Working notes on a minibinder for a DUF4183 domain

The most distinctive residue of this site was a phenylalanine on one of the target's strands, a large, flat, greasy side chain that three separate parts of the starting binder leaned against. The target was the DUF4183 domain-containing protein from Paenibacillus, and the binder was a minibinder of 75 residues. Every structure and every outcome in these notes was computed, not measured, so whether any of these designs really binds is unknown.

Target sequence: MVIPDITVTPTQNRYFYAPESDLDLTESAAIPAGLFTNDAGDPVTEFSGFGSDGFNNLYINGILQPGNLYLASPSQLFFPPQNSTIYAGTPIVLETIQLTANVVV

Starting binder: SDYFKGMTPEEPLQYVVNFFKSIARKVAEGKEEEARQIFRDGKRDLVEELGIQEKEADQLAEFIIRQVKEAVAAQ

Computed backbone of the complex, before any changes:
Amino acid sequence: MVIPDITVTPTQNRYFYAPESDLDLTESAAIPAGLFTNDAGDPVTEFSGFGSDGFNNLYINGILQPGNLYLASPSQLFFPPQNSTIYAGTPIVLETIQLTANVVV
Amino acid sequence: SDYFKGMTPEEPLQYVVNFFKSIARKVAEGKEEEARQIFRDGKRDLVEELGIQEKEADQLAEFIIRQVKEAVAAQ
């Protein structure tokens, strides 16, 4: 066999939050990771799944956000200043994805 | 979005997985420059349609290329 089999396997984490009041992004905003819950409905203290081996998706009201509108880190979801408001009750979902390439022998 | 025209409803994630799988296969074949060309040709769609930050896309490509090269060398 000259070329081994290759697979790419994703690892996903999803984090859920809905603001209790309007979130004005004009002066920036940060939402601590501790305000989110995971897929099991459990509160978290930090987001996981970051690194050069991955990327993130952000959904606001089910709409995928351009990557330049936010910065995610283990401690928080940060929005640089922008002319936008996230209204109270709007679902926010952060998804972290890491990829692993495997050589099958 | 138009980038999902003709795709199954599984998700954007499967598109990204298949894209990087194509890159990984070229690296495993010893065709690293072809792998890098696949990435360059597809990077705009990752950034513009899937919302991946350009720097993260670049870092992920370098990670995948390095990981595959190391895994093949360990054979």
């Amino acid at each position: 066999m000259v070329i081994p089999d290759i697979t790419v396997t994703p690892t996903q984490n999803r984090y859920f939050y809905a603001p209790e009041s309007d979130l004005d992004l004009t002066e920036s905003a940060a939402i601590p990771a501790g305000l989110f819950t995971n897929d099991a409905g459990d509160p978290v203290t930090e987001f996981s799944g970051f690194g050069s081996d991955g990327f993130n998706n952000l959904y606001i009201n089910g709409i995928l956000q351009p990557g330049n509108l936010y910065l995610a880190s283990p401690s928080q979801l940060f929005f640089p200043p922008q002319n936008s408001t996230i209204y109270a009750g709007t679902p926010i979902v952060l998804e972290t994805i890491q990829l692993t390439a495997n050589v099958v022998v | 979005s138009d980038y999902f025209k003709g795709m199954t409803p599984e998700e954007p994630l499967q598109y990204v997985v298949n894209f990087f799988k194509s890159i990984a296969r070229k690296v495993a074949e010893g065709k690293e420059e072809e792998a890098r060309q696949i990435f360059r040709d597809g990077k705009r769609d990752l950034v513009e349609e899937l919302g991946i930050q350009e720097k993260e896309a670049d870092q992920l490509a370098e990670f995948i290329i390095r990981q595959v090269k190391e895994a093949v060398a360990a054979q």

That phenylalanine was the target's Phe55. In the starting model, the binder's Val16 (helix 1), Ile52 (a loop) and Leu60 (helix 3) all rested against it. Around it, the target offered more greasy strand residues: Val8 and Pro10 met the binder's Val17, while Leu99 met Phe20 and Leu60. The site also had exposed backbone. The binder's Gln67 used its side chain to hydrogen-bond to the backbone of the target's Ala101, and Gln53 did the same with Gly67 and Tyr70. Each trial below made one swap in the running best, which at the outset was the starting design.

Trial 1 was Q67M, on helix 3 of the binder, and it was a predicted loss, so Gln67 stayed. The glutamine had touched the target's Ala101 and held its backbone with a side-chain hydrogen bond. Methionine touched both Thr100 and Ala101 but made no hydrogen bond. The likely reason is polarity: a greasy side chain could not replace that bond, and the extra contact did not make up for it.

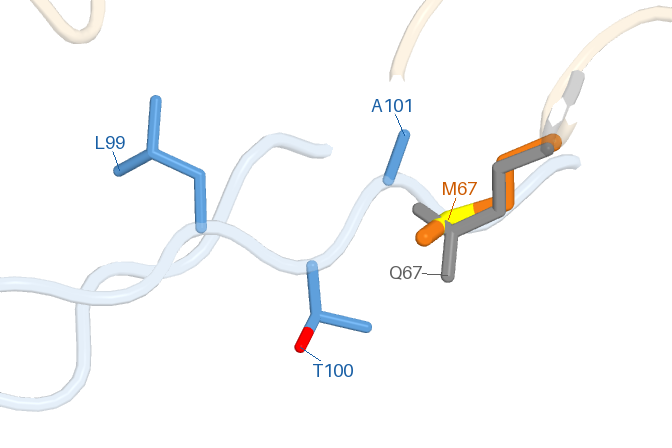
Close-up of Q67M, with the old side chain in gray, the new one in orange and the target's Leu99, Thr100 and Ala101 in blue. Throughout, dashed lines are the polar contacts of just the one model drawn; a bond that most other predictions lack is treated as absent in the text.

Trial 2 was F20V, on helix 1. It was predicted to be harmless, no better and no worse, and the running best kept Phe20. The phenylalanine had rested on the target's Leu99; the valine kept that contact and also met Val8. Elsewhere, the binder's Leu60 gained a backbone-to-backbone hydrogen bond with Ser52. Valine is smaller but still greasy, which probably suited these greasy neighbors well enough.

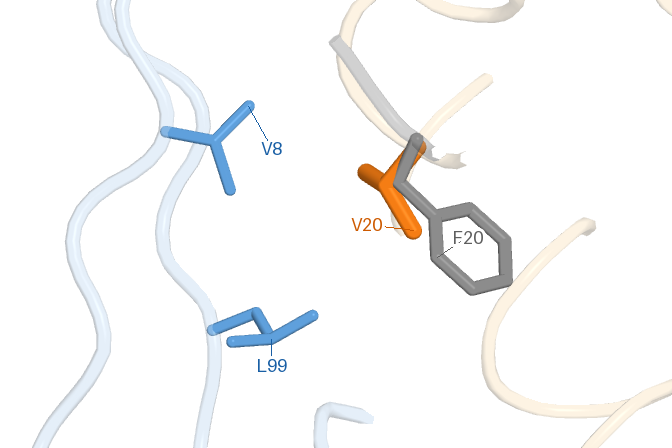
Close-up of F20V, with the target's Val8 and Leu99.

Trial 3 was L60K, in the middle of helix 3, and it was expected to be a far weaker binder, so Leu60 was kept. The leucine had sat against Asp53, Phe55 and Leu99 of the target. With lysine there, the model no longer settled on a placement it could trust, so the new contacts cannot be read. A plausible reason is that a charged side chain is costly to bury among greasy residues, even with an aspartate nearby.

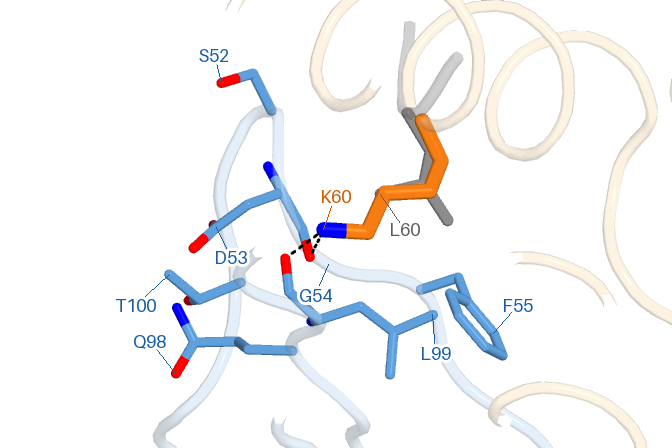
Close-up of L60K, with the target's Ser52, Asp53, Gly54, Phe55, Gln98, Leu99 and Thr100.

Trial 4 was Q53K, in the loop before helix 3. This swap was a predicted gain, and the running best now carried Lys53. The old glutamine had touched Gly67 and used its side chain to hydrogen-bond to the backbone of Gly67 and Tyr70. Lysine kept all of that and added a contact with the target's Leu71. The longer side chain may simply have reached further without giving up the polar bonds.

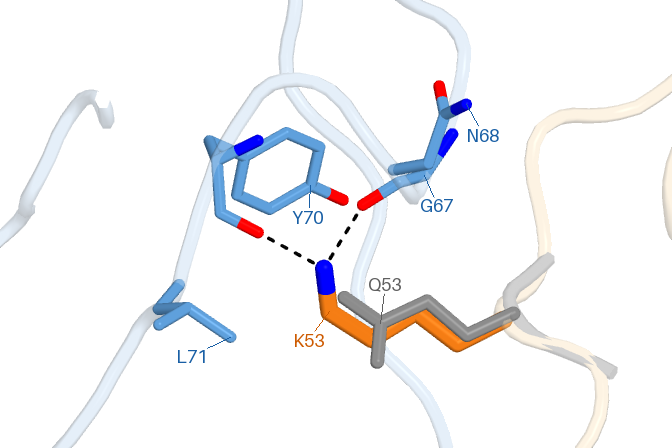
Close-up of Q53K, with the target's Gly67, Asn68, Tyr70 and Leu71.

Trial 5 was F63N, on helix 3, and it was predicted to be harmful; the running best held on to Phe63. In that design the phenylalanine lay against the target's Asp53, and the asparagine touched both Ser52 and Asp53. Further off, the binder's Glu29 picked up Ile3, while Lys21 lost Ile6 and Gln67 lost its packing against Ala101. The local contacts alone would not have foretold a loss. One inference is that the smaller, polar side chain gave up greasy bulk that had helped here.

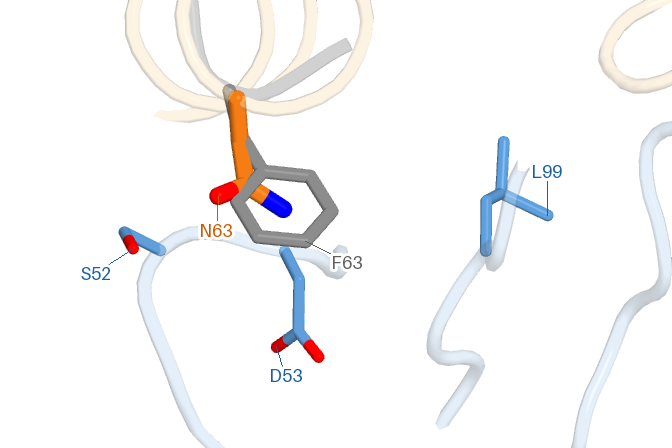
Close-up of F63N, with the target's Ser52, Asp53 and Leu99.

Trial 6 was K21L, on helix 1. The prediction showed no clear change, and Lys21 remained. The lysine had lain along Ile6 and Val8 of the target; the leucine touched those two and Thr7 as well. At the same time Glu29 gained Ile3, and Gln75 traded Val105 for Val103. Both side chains are long enough to offer a greasy surface to this strand, which may be why the charge mattered little.

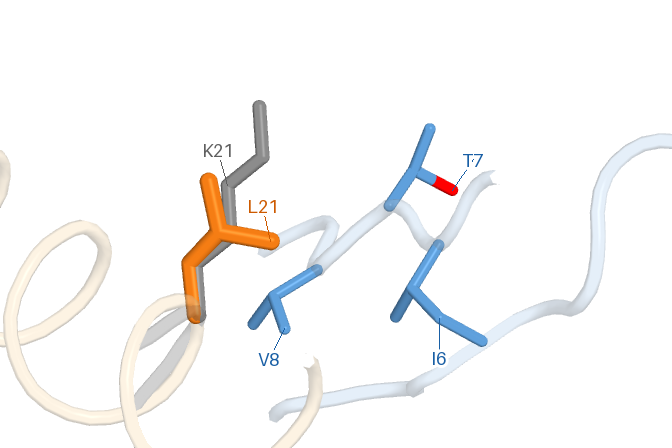
Close-up of K21L, with the target's Ile6, Thr7 and Val8.

Trial 7 was F4Y, in the loop near the start of the binder. It was expected to bind about as well as the running best, which kept Phe4. Neither the phenylalanine nor the tyrosine had a steady contact with the target, so the added hydroxyl probably had nothing there to act on.

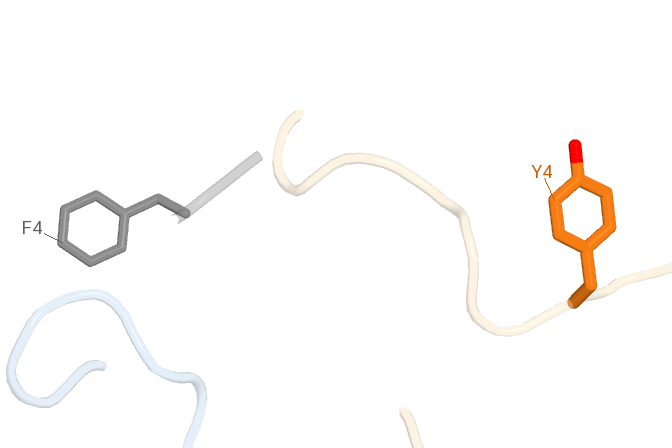
Close-up of F4Y, with the old binder laid onto the new pose and no target residue close enough to be drawn.

Trial 8, F4H, returned to the same loop position. Again the predicted effect was neutral, and Phe4 stayed. Histidine is more polar than phenylalanine, yet it too made no steady contact with the target, so the change in chemistry likely went unfelt at the interface.

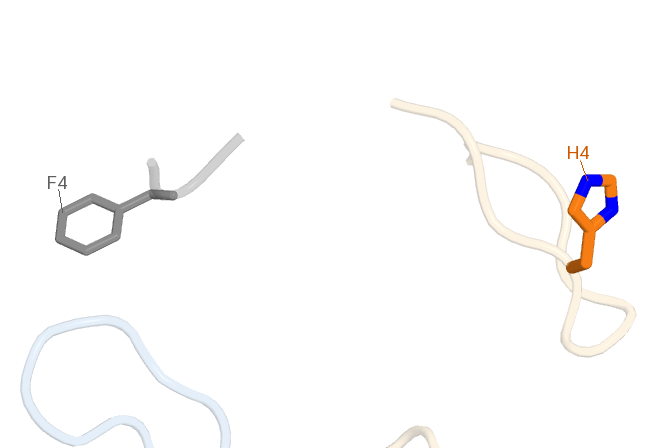
Close-up of F4H, with the old binder laid onto the new pose and no target residue close enough to be drawn.

Trial 9 was A28V, toward the end of helix 1, and it was predicted to be harmless without being helpful. Ala28 was retained. The alanine had touched the target's Ile6; the larger valine touched Pro4 as well, and the binder's Ala24 also came into contact with Ile6. Extra greasy surface fits this edge of the target, but the added contacts brought no predicted gain, and they do not show why.

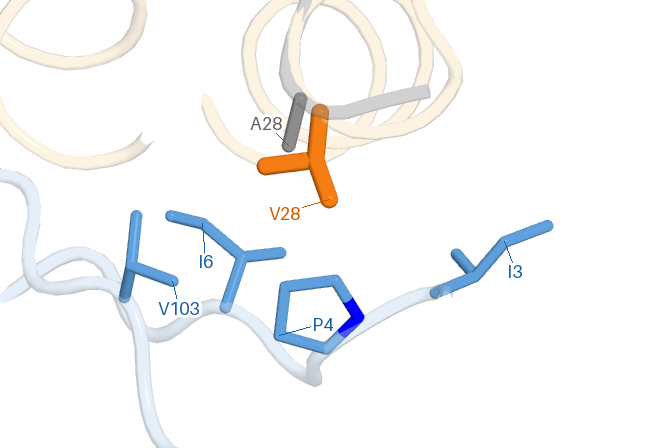
Close-up of A28V, with the target's Ile3, Pro4, Ile6 and Val103.

Trial 10 was F4V, a third swap at the loop position near the start. It left the prediction essentially level, and Phe4 was kept once more. Valine, like the phenylalanine before it, had no steady contact with the target. The binder's Lys21 lost its contact with Ile6, with no visible cost. A smaller side chain was probably tolerated because this position did little at the interface.

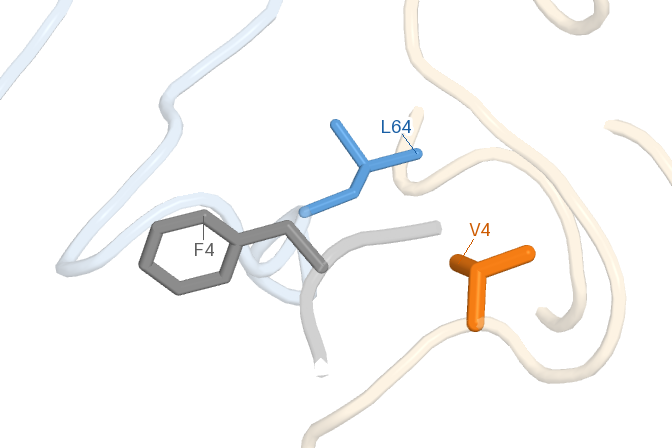
Close-up of F4V, with the old binder laid onto the new pose and the target's Leu64.

Trial 11 was Q75H, at the very last residue of the binder. No real difference was predicted, and Gln75 stayed in the running best. The glutamine had touched the target's Val105, and the histidine reached both Val103 and Val105. Glu29 gained Ile3 while Lys21 lost Ile6, so the contacts shifted in both directions. That mixed balance is consistent with a level result but does not prove its cause.

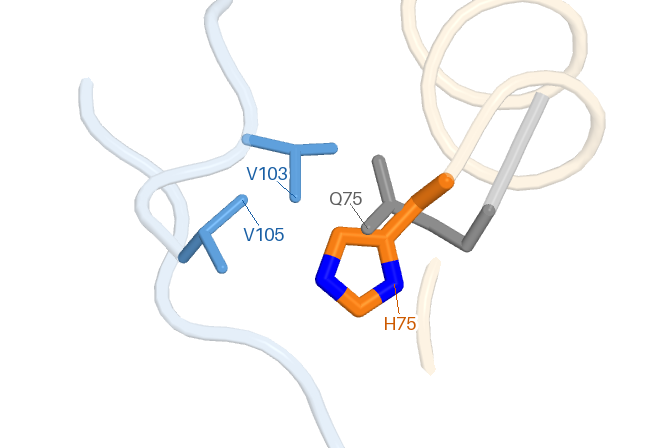
Close-up of Q75H, with the target's Val103 and Val105.

Trial 12 was F20W, back on helix 1, and it was expected to be a weaker binder, so Phe20 was kept. Both the phenylalanine and the tryptophan rested on the target's Leu99, and the one recorded loss was between Lys21 and Ile6. Since the smaller valine had been harmless at this position, the trouble may have been size: tryptophan is bulkier, and the space beside Leu99 may not have welcomed it.

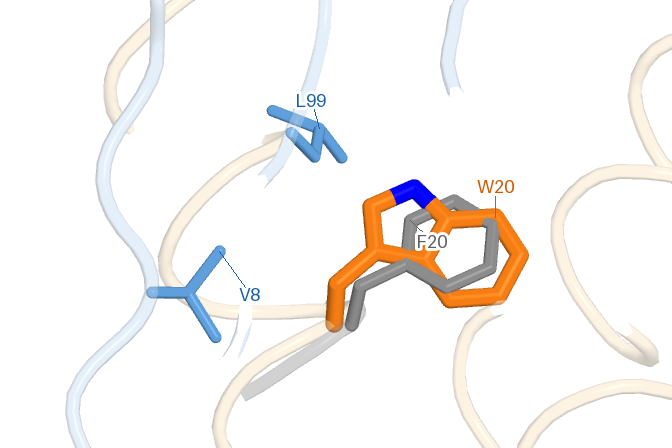
Close-up of F20W, with the target's Val8 and Leu99.

Trial 13 was P12Y, near the start of helix 1. It was predicted to be helpful, and the running best now carried Tyr12 alongside Lys53. Both the old proline and the new tyrosine made only marginal contact with the target's Tyr59. An aromatic side chain could suit a tyrosine neighbor, but the contacts hardly changed and do not explain the gain.

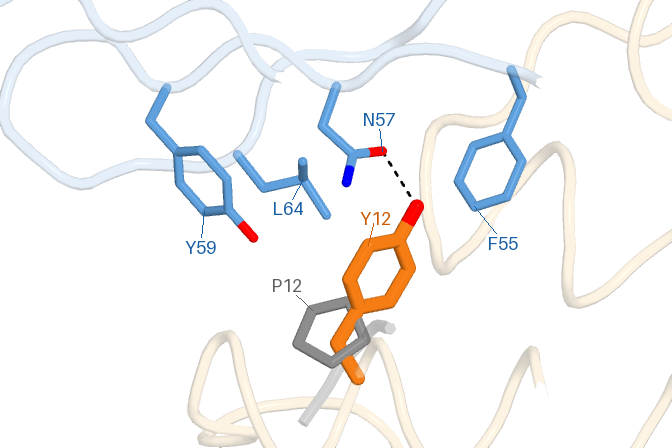
Close-up of P12Y, with the target's Phe55, Asn57, Tyr59 and Leu64.

Trial 14 was E56Q, in the early part of helix 3. The swap was predicted to make no clear difference, and Glu56 remained. The glutamate had touched Phe55 and hydrogen-bonded to both the backbone and the side chain of the target's Asn56. Glutamine kept only the contact with Phe55. Losing those bonds cost nothing visible, perhaps because they had added little to begin with.

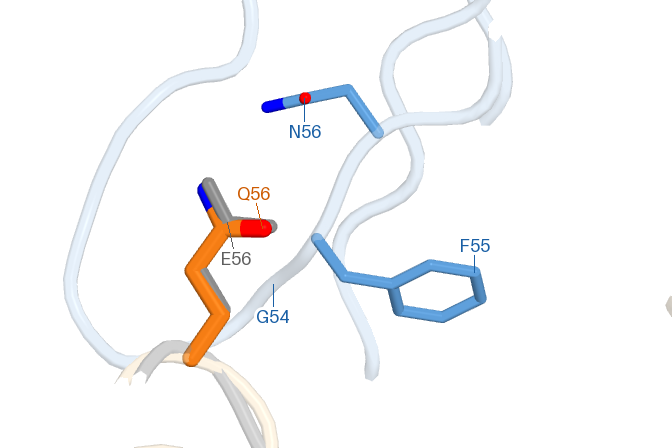
Close-up of E56Q, with the target's Gly54, Phe55 and Asn56.

Trial 15 was K55E, one residue earlier on helix 3. Despite the reversal of charge, it was expected to bind about equally well, and Lys55 was kept. Neither side chain had a steady contact with the target, which probably left the charge with little to act on. Gln75 lost its contact with Val105, with no clear effect on the prediction.

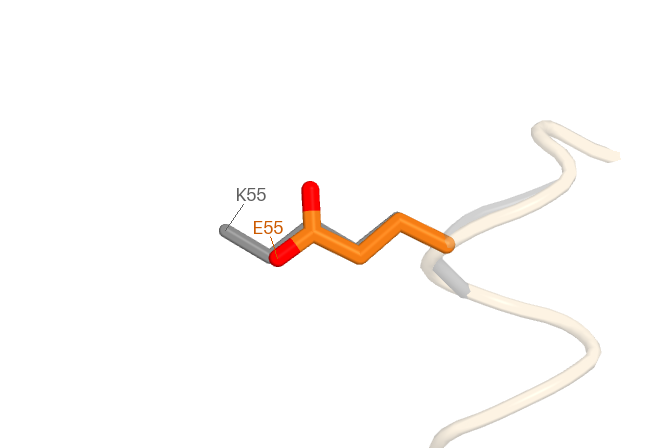
Close-up of K55E, with no target residue close enough to be drawn.

Trial 16 was D41N, on helix 2, and it too was predicted to be neutral, leaving Asp41 in place. Neither the aspartate nor the asparagine had a steady contact with the target. Removing a charge so far from any partner likely changed little.

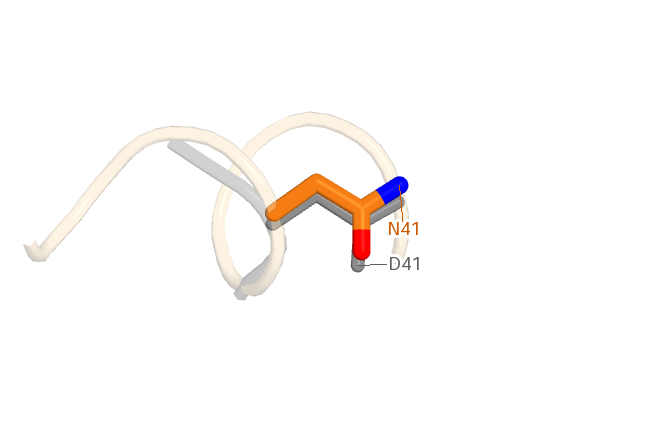
Close-up of D41N, with no target residue close enough to be drawn.

The overall best was therefore the starting design with Q53K + P12Y, a plain predicted gain over the start: SDYFKGMTPEEYLQYVVNFFKSIARKVAEGKEEEARQIFRDGKRDLVEELGIKEKEADQLAEFIIRQVKEAVAAQ

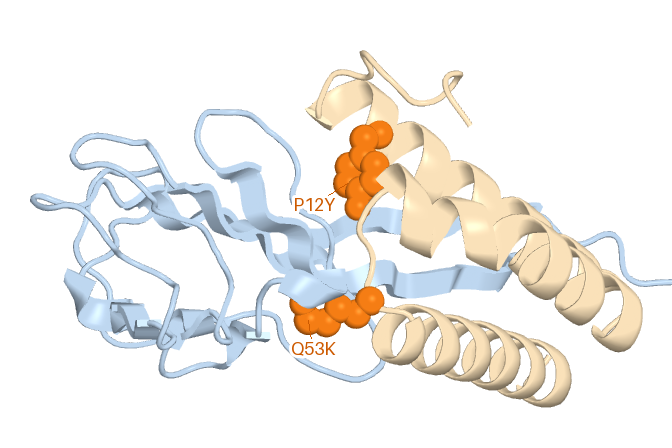
The whole final complex, with the target in pale blue, the binder in pale orange and the side chains that differ from the start as orange spheres.

Taken together, the predictions favor a binder that covers the greasy strand surface around the target's Phe55 and Leu99 and also satisfies the exposed backbone at its edges. Position 60 carried the most visible weight: it wants a greasy side chain such as leucine, and a lysine there is best avoided. Position 63 favored phenylalanine over asparagine. Position 20 accepted phenylalanine or valine, but not the bulk of tryptophan.

At position 67, a side chain able to hydrogen-bond to the backbone of Ala101 was favored over a purely greasy one. At position 53, a long polar side chain did best, with lysine preferred to glutamine for holding Gly67 and Tyr70 while also reaching Leu71. Not every hydrogen bond counted equally, since position 56 lost its bonds to Asn56 without a predicted penalty. Tyrosine was favored over proline at position 12, for reasons the contacts leave open.

Positions 21, 28 and 75 tolerated the swaps tried, and positions 4, 41 and 55, without steady contacts, offered little to gain. Leu13, Val16, Val17 and Ile52 also lined the greasy interface, but they were never varied, so their importance remains an inference.